Reading a nanobody's interface with a dienelactone hydrolase domain protein

The starting design is a 118-residue nanobody that meets its target, a dienelactone hydrolase domain-containing protein from leotiomyceta, with all three CDR loops and part of its framework.

Target sequence: MTAYGLVPFQLTNPPQKCYEALKPWLDDFRLDEGKDLKVGLAGFCYGGYAATKLAQGELASNGKTFIDAAFTAHPSFLQVPSDIEKIKLPYSLCVGDADFALPKKEVDKIVVAFDNLKHVRSEVVVIPGAKHGFALRYDQNDKAEQARADKAEDQVVEWFAKYLQ

Starting nanobody: QVQLVESGGGLVQPGGSLRLSCVASGFTFDFYITNWFRQAPGKEREFVAGVGFTARLTYYADSVKGRFTVSRDDAKNTVYLQMNSLKPEDTGVYYCKRFDFETFSPLWGQGTQVTVSS

The predicted pose of the binder on its target:
């Protein structure tokens, strides 16, 4: 089984527009180049919203799910716990506890919601001291920021190696 | 405007090597995915290899694992496909593809011909 990864970058559009704009593209991909592939989606910030919604198992035109596994880092605009409770596909989350866009109270609710996902292969990793954007936009001269970004990178690489085979 | 240009194709004997390049111009962001596809005459276009937003996220079709290596050089805005131990079955036109996040549409290069012939 061949793995294929799709990674949206940080977007300037509202998360619903990102999600809606991405779906027709994934549908065309699923009908053609991706019809026999495992598809992973990594979402960061606003892209994390789209990745989370697609991890809820929405079907493409060919009857397959749009994606097969998801990873998100410092996602924005999640409705907790409802967006998490709907997750059906393998899903890995990397968050920081110093993220203005995802306060610690919300992180705690996310951890509880993931603990309640008994039938879904999932994980949540909380990176101490990590701020919003820590996985992609960090000071390369700051060893602590580099180490946090490296942990997120290790997490996505290992997750997709496990679930896109 | 945004363009992808493949190069490095050619005629090579079985067991030989080629290195394909996919050079991008017109992009303003560093975070992108580049995938290589190939198409032989009379066959469907098929995925070969891809590299994600980090050089550590690499993906290969089973038919090329261990023989092909995809990599990226962000300073040159270039993605490479190193093809070793080439077989006649690897013959085809090789395309690179990116998703354009400004237009939410695919961007395809025009392709480079690879011919593996004894």
């Amino acid at each position: 089984m061949t793995a294929y990864g799709l990674v949206p970058f940080q977007l300037t559009n509202p998360p619903q527009k990102c999600y809606e704009a991405l779906k027709p593209w994934l549908d065309d991909f699923r009908l053609d180049e991706g019809k026999d592939l495992k598809v992973g989606l990594a979402g960061f910030c606003y892209g994390g919203y789209a990745a989370t919604k697609l991890a809820q198992g929405e079907l493409a035109s060919n009857g397959k799910t749009f994606i097969d596994a998801a990873f998100t880092a410092h996602p924005s605009f999640l409705q907790v716990p409802s967006d998490i409770e709907k997750i059906k596909l393998p899903y890995s989350l990397c968050v920081g506890d110093a993220d203005f866009a995802l306060p610690k109270k919300e992180v705690d609710k996310i951890v509880v919601a993931f603990d309640n996902l008994k039938h879904v292969r999932s994980e949540v990793v909380v990176i101490p001291g990590a701020k919003h954007g820590f996985a992609l936009r960090y000071d390369q001269n700051d060893k602590a920021e580099q180490a946090r970004a490296d942990k997120a990178e290790d997490q996505v690489v290992e997750w997709f190696a496990k679930y896109l085979q | 405007q945004v363009q992808l240009v493949e190069s490095g194709g050619g005629l090579v004997q079985p067991g030989g090597s080629l290195r394909l390049s996919c050079v991008a111009s017109g992009f303003t962001f560093d975070f992108y995915i580049t995938n290589w596809f190939r198409q032989a005459p009379g066959k469907e276009r098929e995925f070969v290899a891809g590299v994600g937003f980090t050089a550590r996220l690499t993906y290969y079709a089973d038919s090329v694992k261990g023989r092909f290596t995809v990599s990226r050089d962000d300073a040159k805005n270039t993605v490479y496909l190193q093809m070793n131990s080439l077989k006649p079955e690897d013959t085809g036109v090789y395309y690179c593809k990116r998703f354009d996040f400004e237009t939410f549409s695919p961007l395809w290069g025009q392709g480079t011909q690879v011919t593996v012939s004894s």

Each chain is numbered sequentially, without an antibody numbering scheme. CDR1 lies against target L6, V7 and L136, CDR2 reaches target F44 and the helix bearing E153 and V157, and CDR3 covers target A21, L22 and W25. All structures and binding effects here are computed, and none is measured. Mutations are always in the binder, and target residues are labelled as such.

1. Problem: I33 in CDR1 touches target L6 and V7, and L57 in CDR2 touches target V157. Does I33T+L57G undermine what the starting design does well? Solution: Yes, predicted binding falls sharply. No reliable pose emerges. Removing hydrophobic bulk from two loops may be responsible, but the mutations cannot be judged separately here.

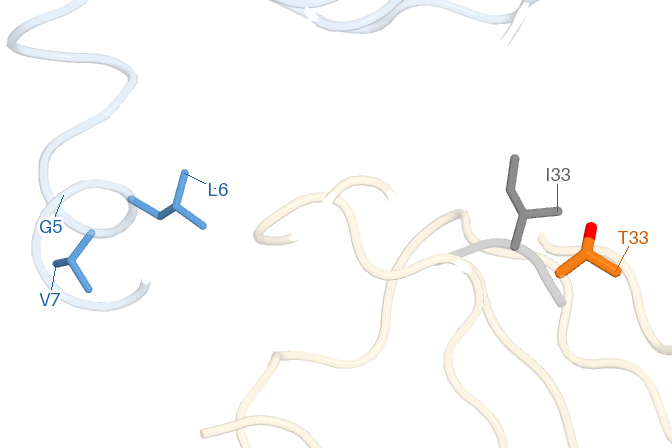
I33T near target G5, L6 and V7, with the old side chain gray, the new one orange and target residues blue. Only one of the repeated predictions is pictured each time, with dashes for its possible hydrogen bonds; the text follows the consensus of the predictions, so the two can differ.

2. Problem: I33 rests on target L6 and V7, while CDR3's F101 and F104 meet target F9 and A21 respectively. Say we engineer I33T+F101M+F104I: gain, loss or no real change? Solution: A predicted gain. T33 has no lasting contact, M101 keeps target F9, and I104 touches target F9 and A21 while hydrogen bonding to target W25 through backbone. Slimmer side chains may settle better here, though none earns individual credit. All three carry forward.

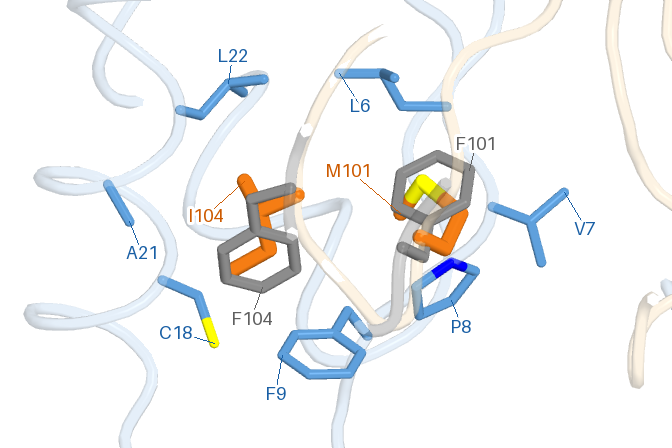
F104I and F101M near target F9, C18, A21 and L22.

3. Problem: P106 in CDR3 leans on target W25. Would P106S be a gain or a loss? Solution: A gain, as modelled. Serine keeps the contact and adds a hydrogen bond to that tryptophan, a likely source of the benefit. Binder E44 also stops crowding the like-charged target D32. S106 joins the best design so far.

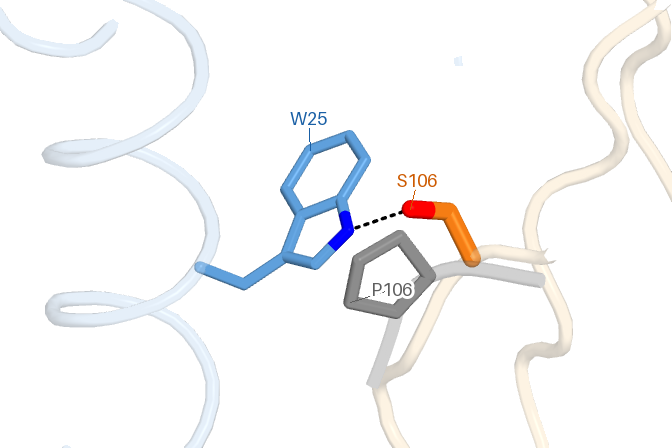
P106S beside target W25.

4. Problem: I104 now sits against target F9, A21 and L22. Does I104L undermine that fit? Solution: No, it keeps pace in the prediction. Leucine retains target F9 and A21 but not L22, suggesting that either aliphatic shape serves. I104 stays.

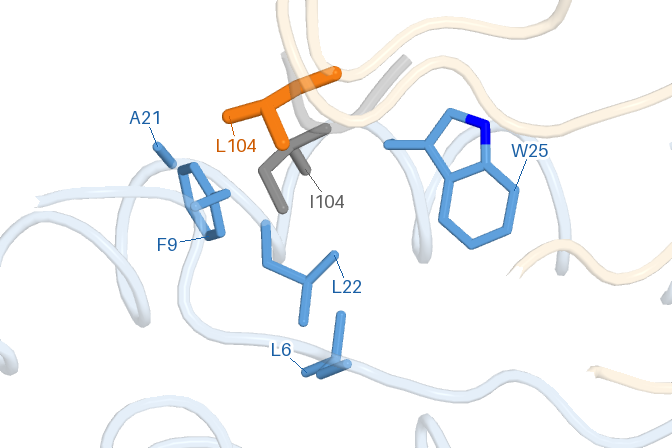
I104L near target F9, A21 and L22.

5. Problem: In CDR2, G52 has no stable contact, while F53 nestles among target G5, A42, F44 and V156. Say we introduce G52W+F53M: what happens to binding? Solution: A predicted loss. W52 takes over target A42 and F44 and reaches L6, while M53 turns to target L136. The bulky tryptophan may displace a better-fitting arrangement. Neither is kept.

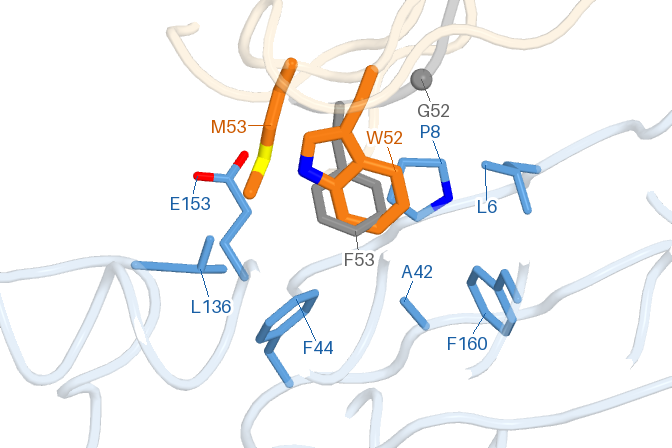
F53M and G52W near target L6, A42, F44 and L136.

6. Problem: T54 in CDR2 touches and hydrogen bonds to target E153. Would T54H help or hurt? Solution: It is predicted to hurt. Histidine preserves both interactions, but binder R56 no longer packs against target E153, perhaps because the larger ring crowds it. T54 stays.

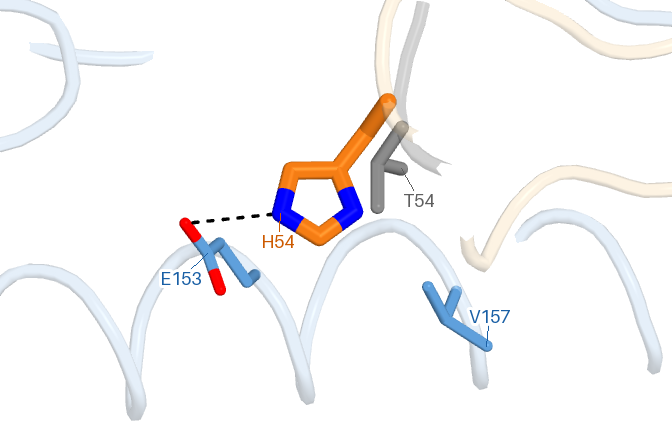
T54H near target E153 and V157.

7. Problem: F53 fills the patch around target A42 and F44, and Y59 in CDR2 covers target M1, T2 and A3. Does F53L+Y59E undermine the best design so far? Solution: Yes, the computed loss is large. L53 retains only target A42, and E59 only target M1. Both replacements cover less surface than the rings, which probably explains the drop. Both are discarded.

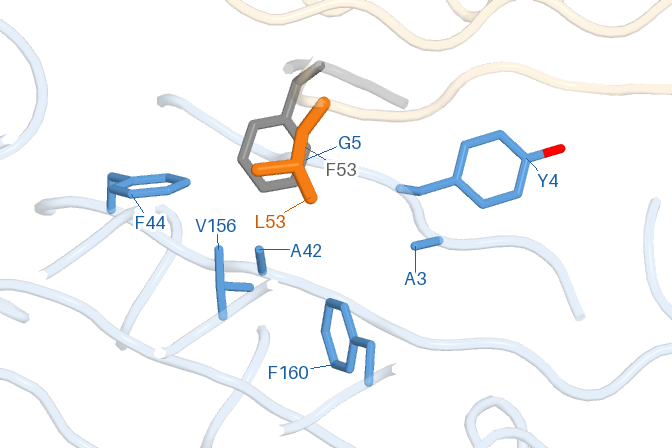
F53L near target A42, F44 and V156.

8. Problem: S105 in CDR3 just grazes target W25. Say we make S105A: gain, loss or no real change? Solution: No real change is predicted. Alanine grazes the same residue, and although the pose shifts and some contacts elsewhere change, the hydroxyl seems dispensable. S105 stays.

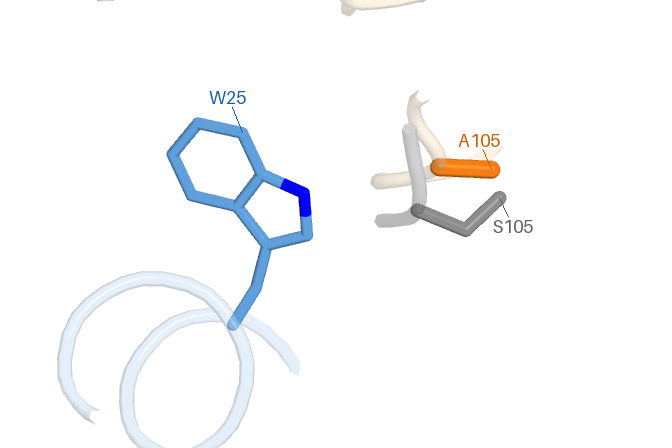
S105A beside target W25.

9. Problem: F31 in CDR1 touches target V7 and L136, and S106 hydrogen bonds to target W25. Would F31I+S106P be a gain or a loss? Solution: A predicted loss. I31 reaches only target L136, and proline cannot donate the hydrogen bond. This reverses design 3's gain, so proline probably bears some blame. Neither carries forward.

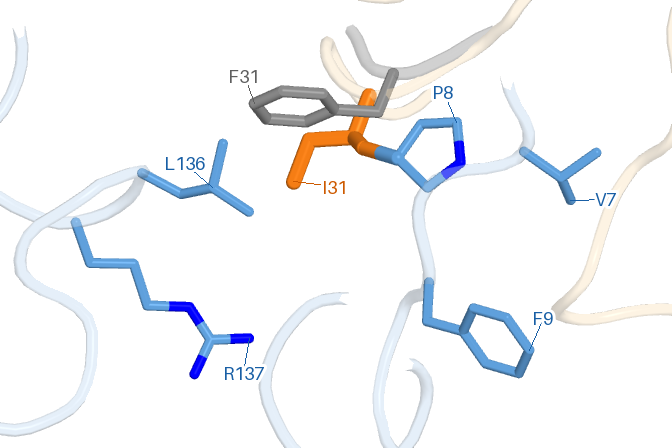
F31I near target V7 and L136.

10. Problem: F53 contacts target G5, A42, F44 and V156. Does F53Q undermine that packing? Solution: Yes, modelled binding drops steeply. Glutamine merely brushes target F44. A polar amide apparently cannot replace a ring on this nonpolar patch, and this time the mutation stands alone. F53 stays.

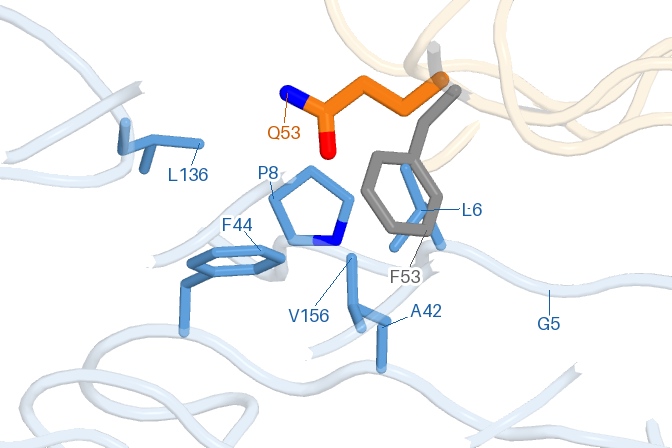
F53Q near target G5, A42, F44 and V156.

11. Problem: L57 lies on target V157 and F160, and Y59 on target M1, T2 and A3. Say we build L57W+Y59V: how does binding respond? Solution: With a large predicted loss. W57 leaves target V157 to touch A3, F160 and L164, while V59 keeps only target M1. Binder R56 loses target V157 too. Moving the bulk seems to weaken the hold on the helix, and both mutations are dropped.

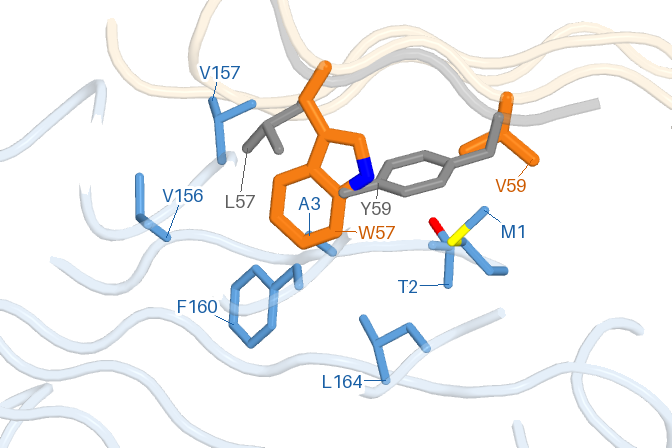
L57W and Y59V near target M1, A3, V157 and F160.

12. Problem: M101 now rests on target L6 and V7. Would M101F be a gain or a loss? Solution: Neither one, by computation. Phenylalanine touches target V7, P8 and F9 instead, so this loop appears to accept either hydrophobic group. M101 stays.

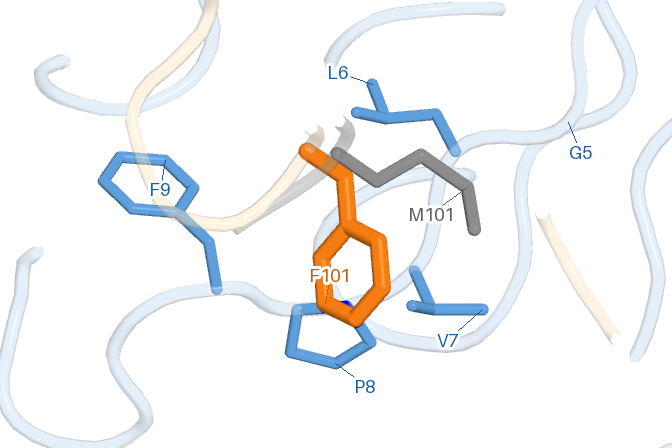
M101F along target L6, V7, P8 and F9.

13. Problem: T33 now hydrogen bonds to target A3's backbone and touches target Y4, M101 meets target L6 and V7, and S106 bonds to target W25. Does T33N+M101L+S106K undermine this? Solution: Yes, predicted binding weakens. The pose shifts, N33 makes only glancing contacts, L101 moves to target F9, and K106 forms a salt bridge with target D28. That bridge apparently cannot offset two lost hydrogen bonds. None is kept.

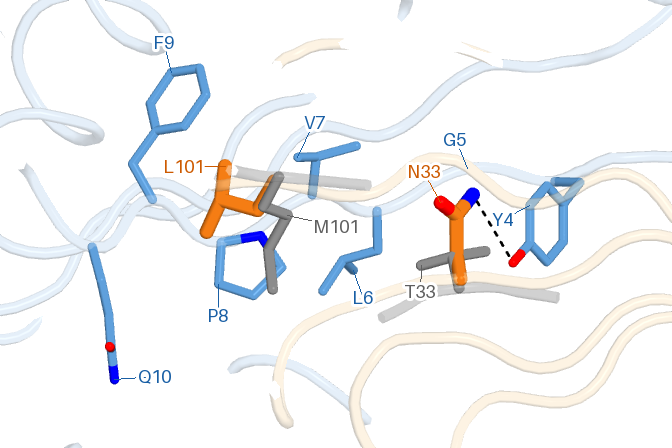
M101L and T33N near target Y4, L6, V7 and F9.

14. Problem: K97 in CDR3 forms a salt bridge with target E33. Say we try K97I: gain, loss or no real change? Solution: A computed loss. Isoleucine finds no steady partner, the pose shifts, and binder F31, T33 and F53 each shed a contact. The charge pair probably helps position the nanobody, so K97 stays.

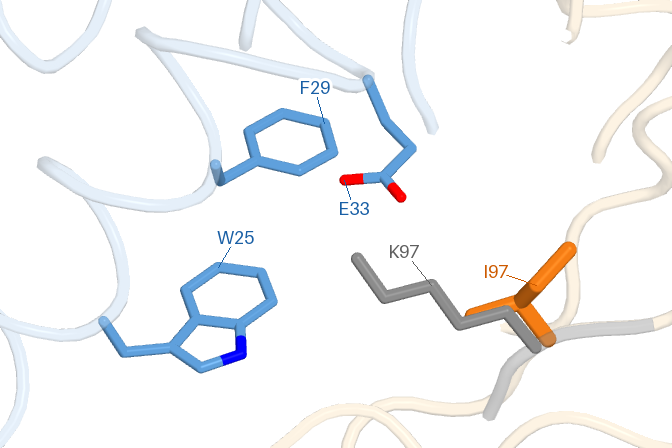
K97I near target W25, F29 and E33.

15. Problem: In CDR1, F29 has no consistent target contact, while F31 touches target V7 and L136. Would F29S+F31Y be a gain or a loss? Solution: A predicted gain. S29 also makes no steady contact, while Y31 keeps target L136 and hydrogen bonds to its backbone. The added hydroxyl is a plausible cause, though an indirect effect of S29 cannot be excluded. Both enter the best design so far.

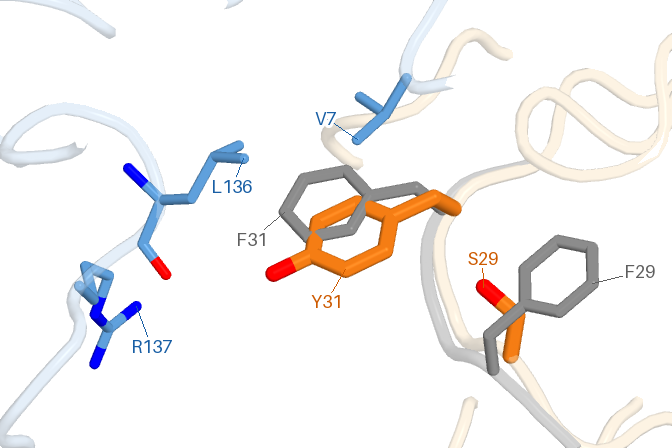
F31Y and F29S near target V7, L136 and R137.

16. Problem: F53 contacts target A42, F44 and V156, T54 bonds to target E153, and R56 touches target E153 and V157 and pairs with D154. Does F53I+T54Y+R56N undermine CDR2? Solution: Yes, severely in the model. The pose shifts, I53 and N56 lose steady contact, and Y54 lands on target L136. Giving up the nonpolar patch and acidic partners together likely unseats the loop. All three are dropped.

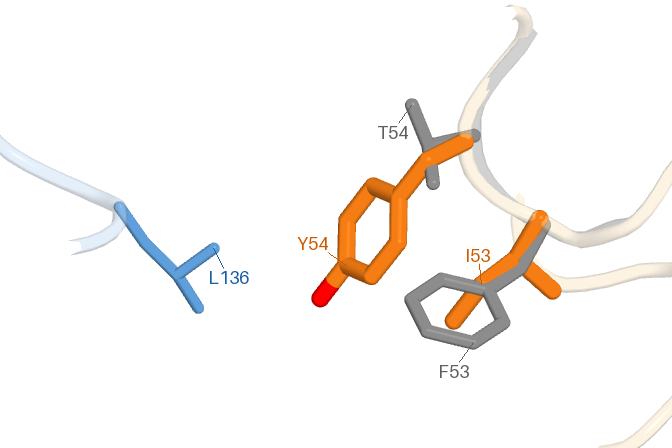
T54Y and F53I near target L136, with the old binder laid onto the new pose.

17. Problem: Y31 bonds to target L136, T33 bonds to target A3, and F99 in CDR3 spans target Y4 and W25. Say we engineer Y31E+T33L+F99L: what follows? Solution: A large predicted loss. E31 moves to target F9, L33 keeps only target Y4, and L99 only target W25. Two hydrogen bonds and an aromatic contact vanish, probably sharing the blame. None carries forward.

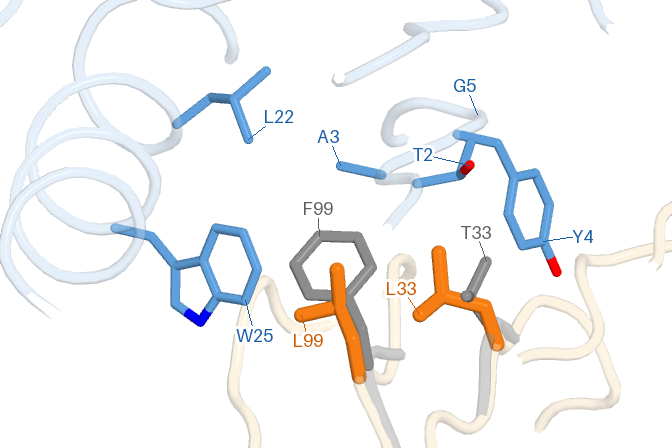
T33L and F99L near target A3, Y4 and W25.

18. Problem: N35 in CDR1 hydrogen bonds to target T2 and Y4, and F99 touches target Y4 and W25. Would N35Q+F99M be a gain or a loss? Solution: A loss, as computed. Q35 bonds only to target Y4, while M99 keeps both partners and adds target F29. The missing bond or ring may matter, but the contacts do not settle it. Neither is kept.

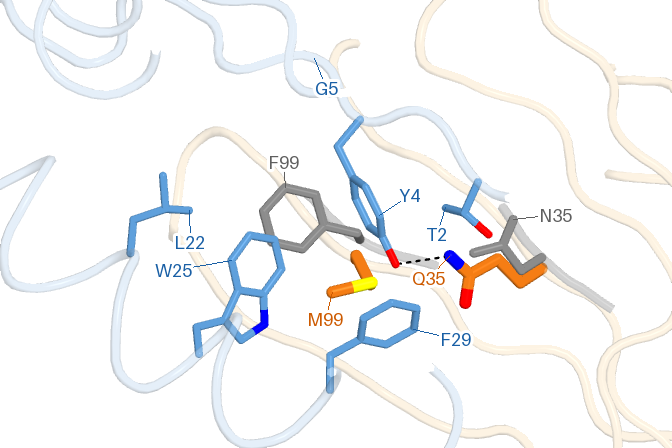
F99M and N35Q near target T2, Y4, W25 and F29.

The best overall is design 15, carrying F29S+F31Y+I33T+F101M+F104I+P106S. It has a confidently modelled interface and is predicted to bind far better than the start.

Final nanobody: QVQLVESGGGLVQPGGSLRLSCVASGFTSDYYTTNWFRQAPGKEREFVAGVGFTARLTYYADSVKGRFTVSRDDAKNTVYLQMNSLKPEDTGVYYCKRFDMETISSLWGQGTQVTVSS

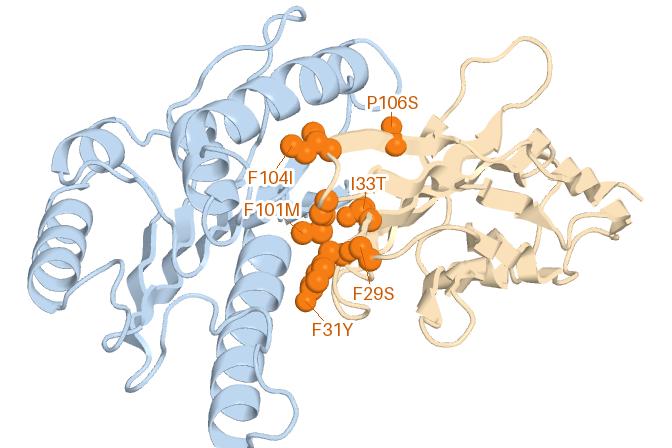
The final complex, with the target pale blue, the binder pale orange and side chains that differ from the start as orange spheres.

The predictions favor a binder with phenylalanine at 53 against target A42, F44 and V156, a compact hydrogen bonder at 54 for target E153, a positive charge at 97 for target E33, and serine at 106 for target W25. Binder positions 101 and 104 suit hydrophobic side chains, with some freedom of shape.

On evidence from combined mutations, they also favor Y31, T33 and N35 for hydrogen bonds to target L136 and the first strand, R56 and L57 on the helix bearing target D154 and V157, and rings at binder 59 and 99. Avoid polar or smaller replacements at 53, added bulk at 52, 54 or 57, proline at 106, and removing the charge at 97.